Side-chain replacements in an antibody Fv directed at a Lacticaseibacillus helix-turn-helix domain-containing protein

Target sequence: MMLSLKDVREKRGYTQPELAEKVGVSQSLISQMEQGKKNGSVSTNMKLATFLGVSVEAILHGPKFTQSNNEKQEAKR

Starting Fv, with the heavy chain (HC) and light chain (LC) each numbered sequentially: VH: QVQLVESGGGVVQPGRSLRLSCAASGFTFSSYNMHWVRQTPDRGLEWVAIISKGSSFKFYADSVKGRFTISRDNYKNTLYLQMNSLRAEDTAVYFCARVLSRRDPSTGLAYWGQGTLVTVSS VL: DIQMTQSPSTLSASVGDRVTITCRASQSINNFLAWYQQKPGKAPKLLIYKVSTLHTGVPSRFSGSGSGTEFTLTISGLQPDDFVTYYCLQDYLTNTFGQGTKVEIK

The two are predicted to dock like this:
Amino acid sequence: MMLSLKDVREKRGYTQPELAEKVGVSQSLISQMEQGKKNGSVSTNMKLATFLGVSVEAILHGPKFTQSNNEKQEAKR
Amino acid sequence: QVQLVESGGGVVQPGRSLRLSCAASGFTFSSYNMHWVRQTPDRGLEWVAIISKGSSFKFYADSVKGRFTISRDNYKNTLYLQMNSLRAEDTAVYFCARVLSRRDPSTGLAYWGQGTLVTVSS
Amino acid sequence: DIQMTQSPSTLSASVGDRVTITCRASQSINNFLAWYQQKPGKAPKLLIYKVSTLHTGVPSRFSGSGSGTEFTLTISGLQPDDFVTYYCLQDYLTNTFGQGTKVEIK
């Protein structure tokens, strides 16, 4: 029962711009995180989890999030 | 005044399909997440499905996954539940329900229709 | 999935009594807990959301408390119209109702 960041945002009724504004990050970052193109920092993920009222684990989609996204970002460099 | 009116219930044989509709009025339908909830005779409430305001998030109870599809038409202000491969245990009164607020991490289902009865019987 | 265990299933009481209904979640649901009342033949009515916030028009004899995994609905001074069925709903990541509690006149 793991939901993605997009799923939690949508369940709470926020658009990407609204969530970005409330958390203090760019809409582009939210979009890239939801597409799996970028990982948020620890600080960003904590702000998102706190604002959305869920644990940070509920946002990160478990083990698949960290391994897959990090490898893709490193490959692009 | 918020109104939700379900329709499309009836008696069907097992294995058949049925489509429920929920007509919404008195609020900006496209701004709210919507739910289906069912209640079996002599049993409690069972949550069935949620759809987000833009239709990009949908989630189902395990008992209906793969058989039921929630959808909405924001131009017609109508919520739908397509029910395929119906079973006797799907016999229930089906309610549509709206969340209390457009944005809130924690809201209840504040507005409900009066329900439509689906009976699955040979 | 998050399971909600509601107790008791049936509760016998008299007008004027104070009663308590409990819901336990199989994991933490933070404060994403609502309480509903349902009269026979009617749709459920939202009583309380976010654990303890009374919905508009709900009498103050209804109160909610709890956090994390254990939540209570308290009715202080039962009235004749309160002898109906009550449900909790968790709304954390998915949605799950408790099994319901029927409050019956003794």

Every structure described here, and every gain, loss or lack of change in binding, was computed rather than measured.

1. With LC F32D, the binder was predicted to bind far less avidly than the starting sequence, which remained the working design. LC Phe32 in CDR-L1 had packed against target Arg12 and Gly53. Aspartate formed a salt bridge with Arg12 but gave up that packing, and LC Asn95 lost its hydrogen bond to target Lys11. A complementary charge apparently could not replace the broad face of the ring.

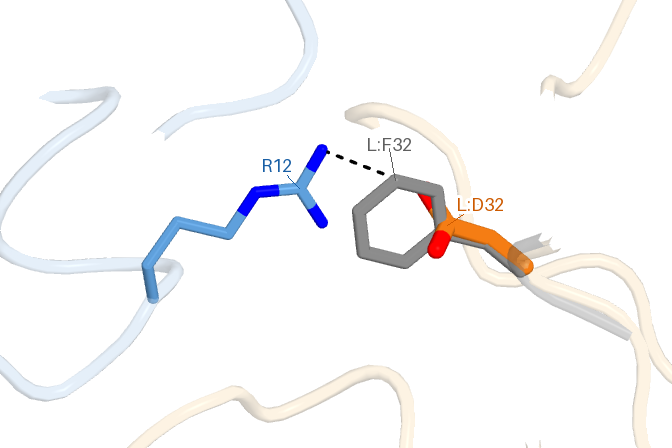
LC F32D is overlaid beside target Arg12, with the old side chain in gray, the new one in orange and the target in blue. In every panel, a dashed line is a polar contact in that particular model; some don't hold up in repeat predictions, and the text doesn't count them.

2. Following LC F32W/D91N, the modelled complex showed severely impaired binding, and the pair was discarded. LC Phe32 had rested on target Arg12 and Gly53, while LC Asp91 in CDR-L3 only grazed target Lys11 and Arg12. The variant could not be placed reliably, so neither the larger ring nor the lost charge could be singled out.

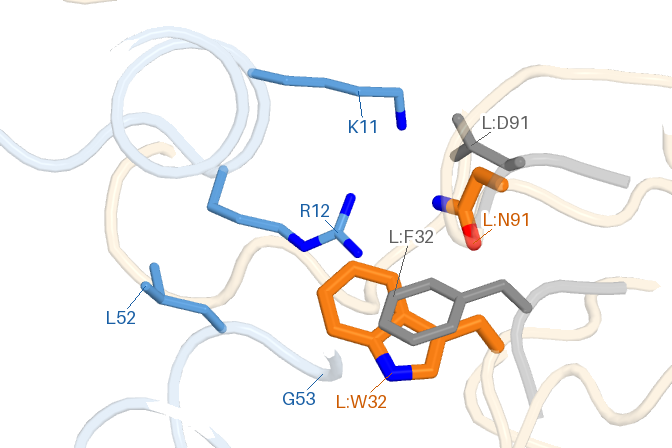
LC F32W/D91N is shown with target Lys11, Arg12, Leu52 and Gly53.

3. The double replacement HC I50Y/LC Y92K greatly reduced predicted affinity and was not kept. HC Ile50 had lain at the edge of target Lys11. LC Tyr92 had packed on target Val54 and made backbone-mediated hydrogen bonds with Arg12 and Ser55. No dependable binding geometry emerged, leaving crowding near Lys11 and an added positive charge near Arg12 as possible causes.

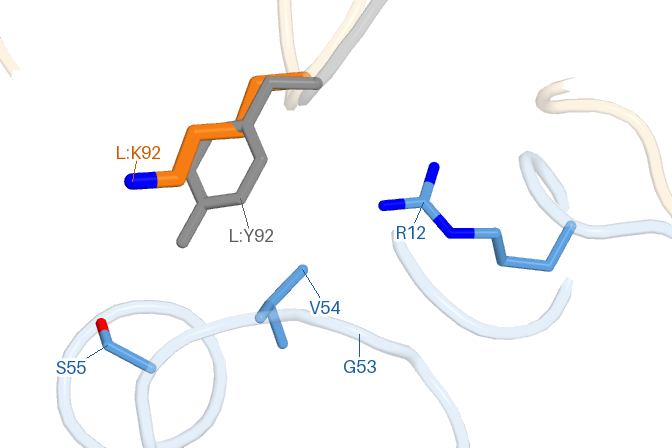
LC Y92K is superposed on the earlier complex near target Arg12, Gly53, Val54 and Ser55.

4. After HC P105Y, the computed complex stayed about as strong as before, and proline was retained. Both residues at this CDR-H3 position only brushed target Arg12, so the aromatic ring found no new surface to cover. HC Ser52 ceased to pack on target Glu10, without evident cost.

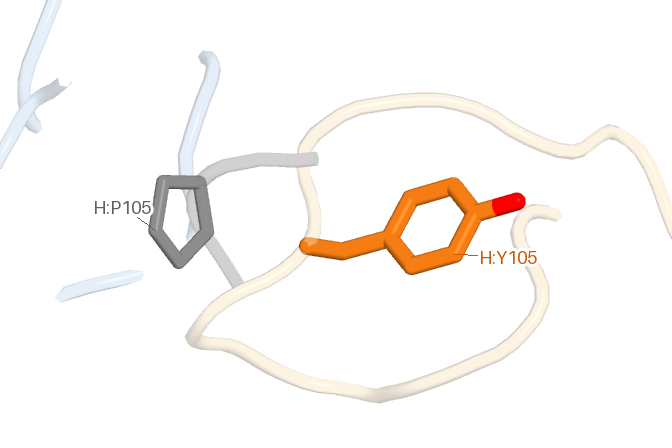
HC P105Y is overlaid, with no target residue close enough to be drawn.

5. The HC G54S/S56N change helped predicted binding and entered the working design. In CDR-H2, HC Gly54 had made no steady contact, whereas HC Ser56 had hydrogen-bonded to target Glu10. Afterwards the new Ser54 supplied that bond, and Asn56 lightly touched target Lys6 and Glu10. A hydroxyl at position 54 may have been better placed to meet the carboxylate, although the two replacements were not tested separately.

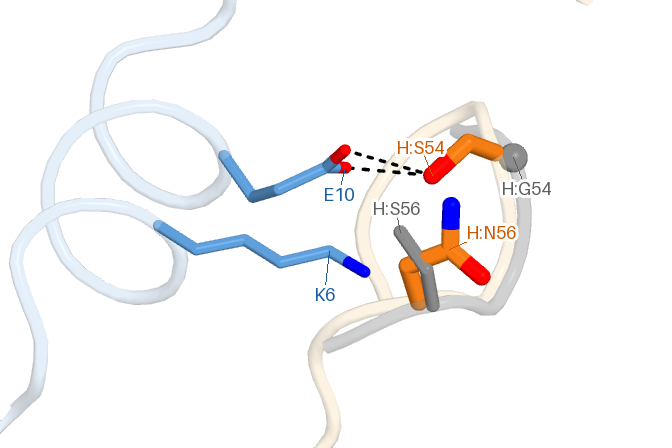
HC G54S/S56N is shown with target Lys6 and Glu10.

6. In silico, HC S52Y/P105H lowered affinity sharply, and it was set aside. HC Ser52 had both packed against and hydrogen-bonded to target Glu10, while HC Pro105 skimmed target Arg12 and Tyr14. The variant had no trustworthy pose. Because position 105 had already tolerated tyrosine, crowding at position 52 seemed the likelier cause, but this was not isolated.

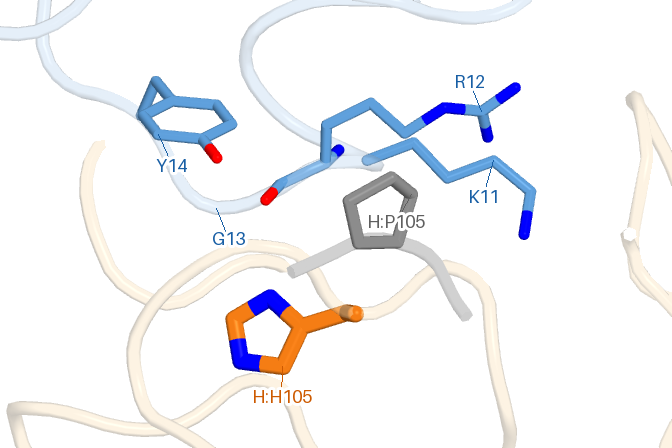
HC P105H is superposed on the earlier complex near target Lys11, Arg12, Gly13 and Tyr14.

7. With HC F57H/LC N95S, the binder was expected to bind less avidly, and the working design stood. HC Phe57 had covered target Leu3, Asp7, Glu10 and Lys11. Histidine gained a hydrogen bond to Asp7 but packed only on Asp7 and Glu10. At LC position 95, the shorter serine lost the hydrogen bond that asparagine had made to target Lys11. Both replacements thus loosened the hold on Lys11, and either could have contributed.

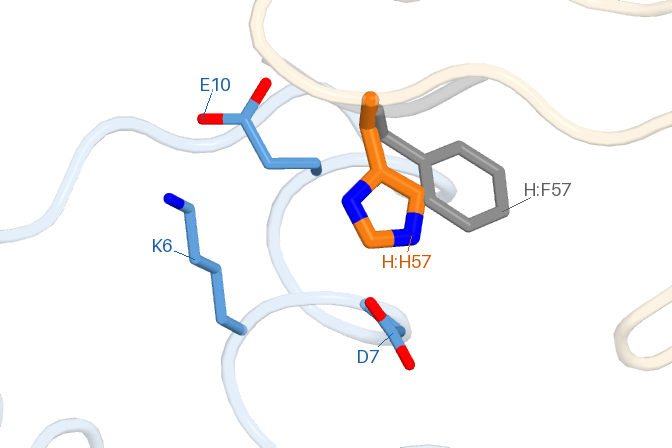
HC F57H is overlaid beside target Lys6, Asp7 and Glu10.

8. Following LC F32Q, the complex showed impaired binding in the model, so phenylalanine stayed. Glutamine scarcely reached target Arg12 and Gly53, on which the ring had packed. The backbone of LC Asp91 gained hydrogen bonds to target Lys11 and Arg12, but LC Asn95 lost its bond to Lys11. As with aspartate, a polar side chain seemed a poor substitute for the flat aromatic surface.

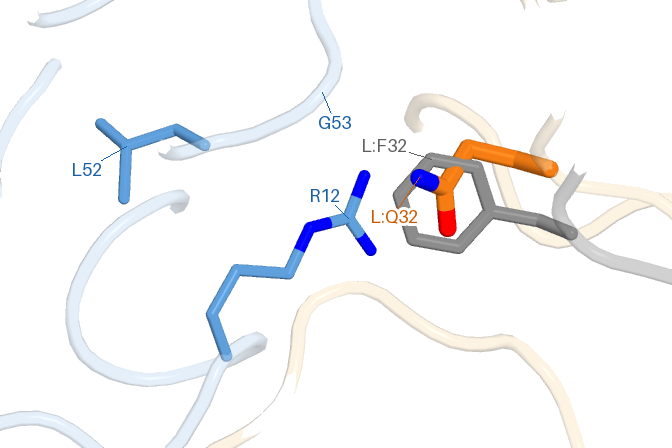
LC F32Q is shown with target Arg12, Leu52 and Gly53.

9. The HC F59L replacement enhanced predicted affinity and was carried forward. Phenylalanine at this CDR-H2 position had packed on target Leu3, whereas leucine packed on target Met1. The contact remained hydrophobic, and the smaller branched side chain may have fitted the target's N-terminal loop more comfortably.

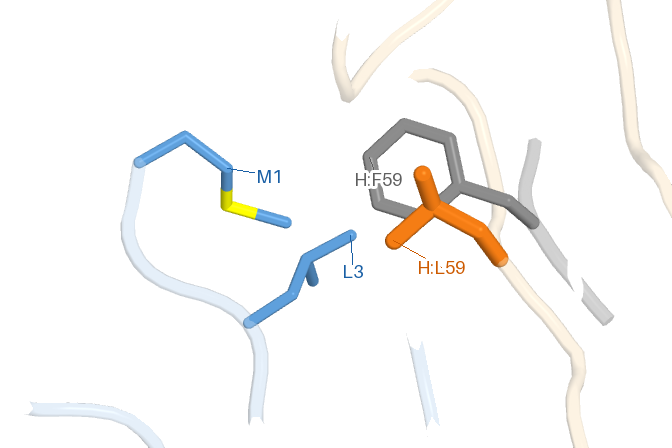
HC F59L is shown with target Met1 and Leu3.

10. After LC T53S, the modelled complex was essentially as stable as before, and the replacement was not adopted. Neither threonine nor serine at this CDR-L2 position made steady contact with the target, consistent with the small consequence of removing a methyl group.

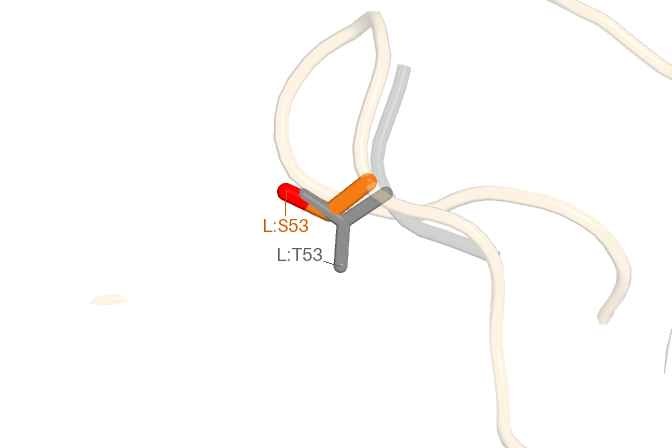
LC T53S is shown, with no target residue near enough to appear.

11. The HC S101P change helped computed binding and joined the working design. Neither residue contacted the target steadily, but the surrounding contacts shifted. HC Arg102 began to pack on target Gly13 and hydrogen-bond to its backbone, and HC Lys53 exchanged its packing on Gly13 for a salt bridge with target Glu18. HC Arg103 stopped packing on target Tyr14 and Glu18. Proline restricts the backbone and may have acted indirectly, by favoring a better-fitting shape of CDR-H3.

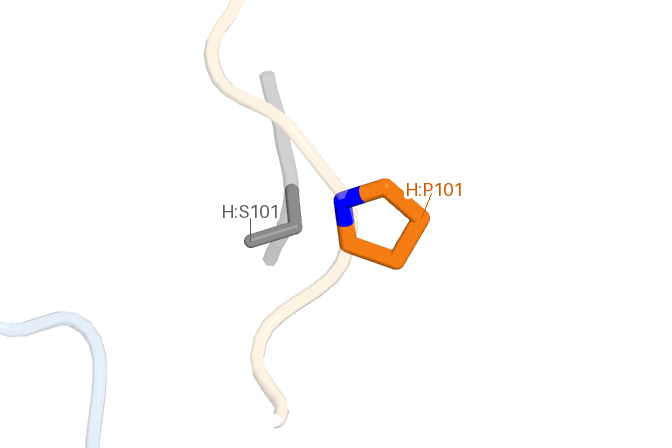
HC S101P is shown, with no target residue within drawing range.

12. In silico, HC N33K/LC Y92P caused a large fall in affinity, and it was rejected. HC Asn33 in CDR-H1 had hydrogen-bonded to the backbone of target Glu10 and Lys11. LC Tyr92 had packed on target Val54 and bonded through its own backbone to Arg12. No credible pose was obtained. Lysine might have been too long for its site, or proline might have distorted CDR-L3.

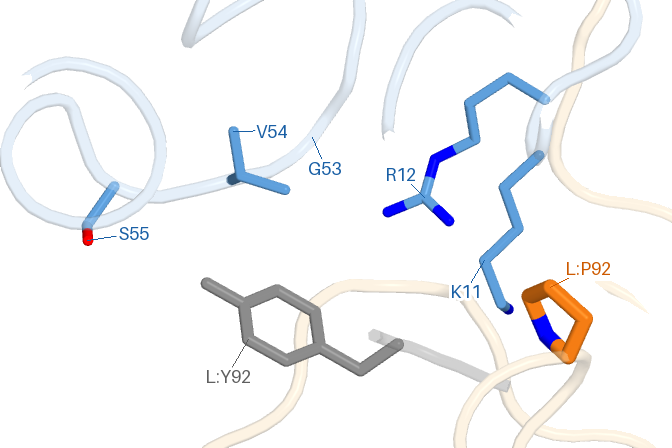
LC Y92P is superposed on the earlier complex near target Lys11, Arg12, Gly53, Val54 and Ser55.

13. With HC N33D/S54T, the binder was predicted to bind much less avidly, and neither replacement was kept. HC Asp33 lost the asparagine's hydrogen bonds to the backbone of target Glu10 and Lys11, and HC Thr54 lost the serine's bond to Glu10. HC Arg102 moved from target Gly13 to Lys11 and Arg12. Aspartate cannot donate to backbone carbonyls, and threonine's extra methyl may have displaced its hydroxyl, but their separate effects were unknown.

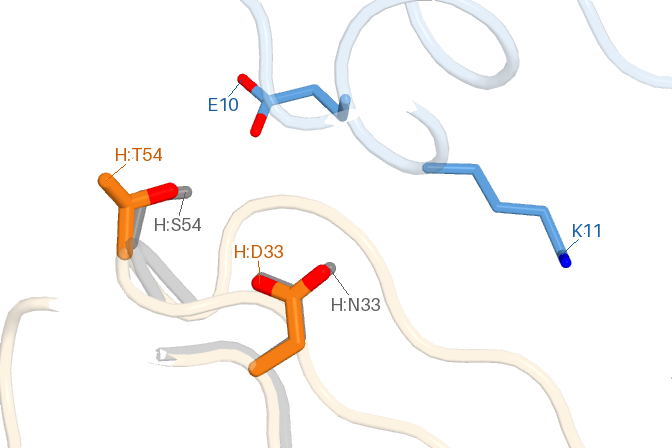
HC N33D/S54T is overlaid beside target Glu10 and Lys11.

14. Following HC S52A, the complex showed roughly unchanged computed binding, and serine was left in place. Alanine still packed on target Glu10 but could not hydrogen-bond to it, suggesting that small size mattered more here than the hydroxyl. HC Arg102 also lost contacts with target Gly13, Tyr14 and Glu18; the contacts did not explain why this cost so little.

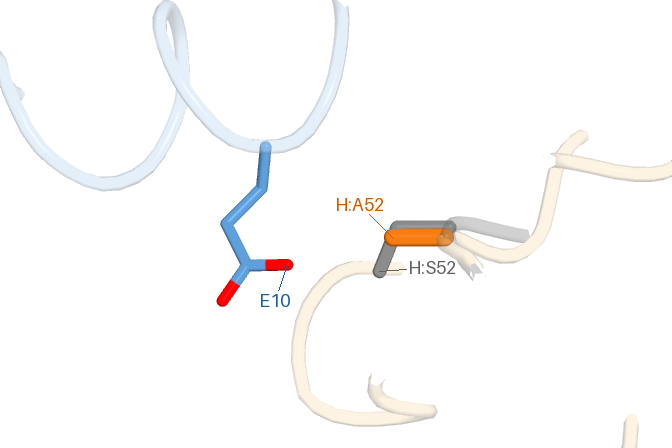
HC S52A is shown with target Glu10.

15. The double replacement HC P105N/LC N95W strongly reduced predicted affinity and was dropped. By this stage HC Pro105 packed on target Arg12, Tyr14, Phe51 and Leu52. Asparagine kept Arg12 and Leu52 and bonded to the Phe51 backbone, but no longer packed on either aromatic residue. LC Trp95 lay against target Lys11 without the former hydrogen bond. Lost hydrophobic packing, added bulk beside Lys11, or both could have been responsible.

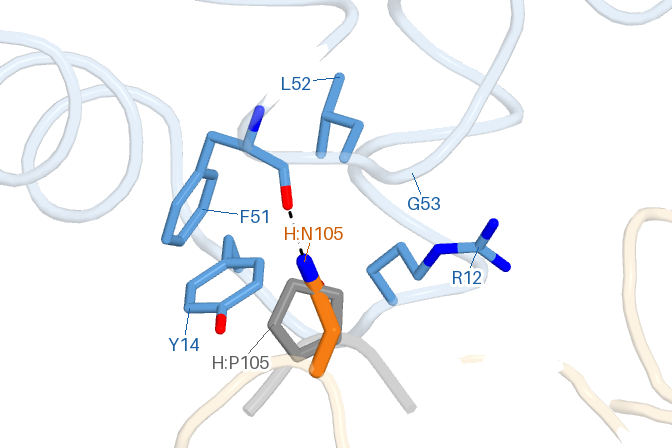
HC P105N is shown with target Arg12, Tyr14, Phe51, Leu52 and Gly53.

16. Owing to LC D91T, the modelled complex weakened greatly, and aspartate was retained. LC Asp91 had hydrogen-bonded through its backbone to target Lys11 and Arg12. The variant adopted a different pose, in which threonine merely grazed target Ser55. Since the lost bonds involved the backbone, aspartate may have served by shaping CDR-L3 or by offering negative charge near these basic residues.

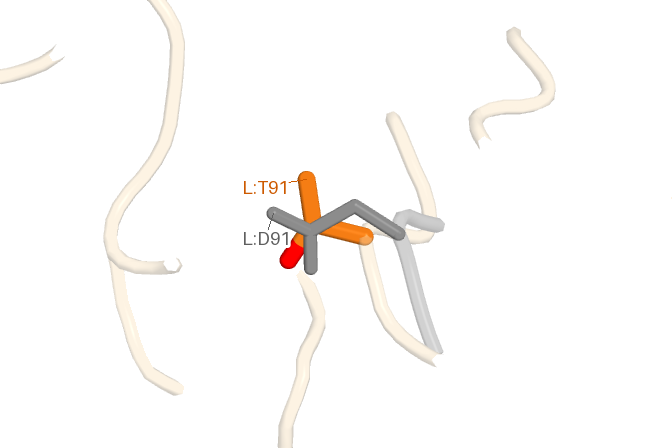
LC D91T is overlaid, with no target residue close enough to be drawn.

The best design overall carried HC G54S/S56N/F59L/S101P and an unaltered LC. It was predicted to bind far better than the starting Fv, with a confidently modelled interface.

Final sequence: VH: QVQLVESGGGVVQPGRSLRLSCAASGFTFSSYNMHWVRQTPDRGLEWVAIISKSSNFKLYADSVKGRFTISRDNYKNTLYLQMNSLRAEDTAVYFCARVLPRRDPSTGLAYWGQGTLVTVSS VL: DIQMTQSPSTLSASVGDRVTITCRASQSINNFLAWYQQKPGKAPKLLIYKVSTLHTGVPSRFSGSGSGTEFTLTISGLQPDDFVTYYCLQDYLTNTFGQGTKVEIK

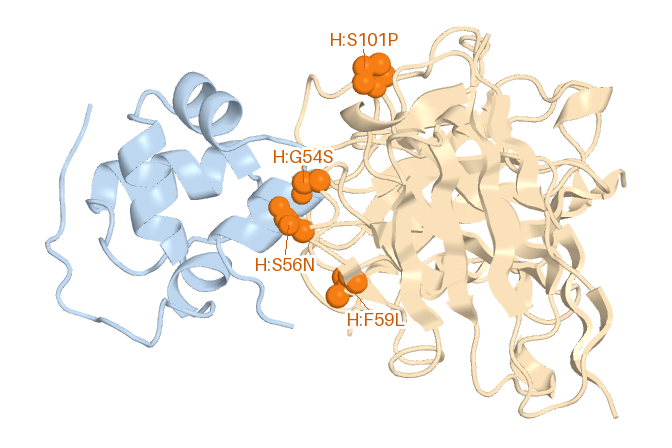
The whole final complex is shown with the target in pale blue, the binder in pale orange and the side chains that differ from the start as orange spheres.

Taken together, the predictions favored a binder centered on the helical target residues Glu10, Lys11 and Arg12. On the HC, this meant asparagine at 33 to meet the target backbone, a small residue at 52, and serine at 54, accompanied by Asn56, to bond with Glu10. Hydrophobic cover came from HC Phe57 over target Leu3 and the helix, HC Leu59 near the N-terminus, and HC Pro105 against target Tyr14, Phe51 and Leu52. Proline was preferred at HC 101, with HC Lys53 and Arg102 pairing with target Glu18. On the LC, the predictions favored Phe32 against target Arg12 and Gly53, and a preserved CDR-L3, in which Asp91, Tyr92 and Asn95 bonded to Lys11 and Arg12 while Leu93 and Thr94 packed on target Leu3 and Met1. They argued against polar replacements for LC Phe32 and against threonine at LC 91. Less certainly, since these were tried only in pairs, they also disfavored charge at HC 33, loss of HC Phe57 or LC Tyr92, and bulky residues at HC 50, HC 52, LC 32 or LC 95.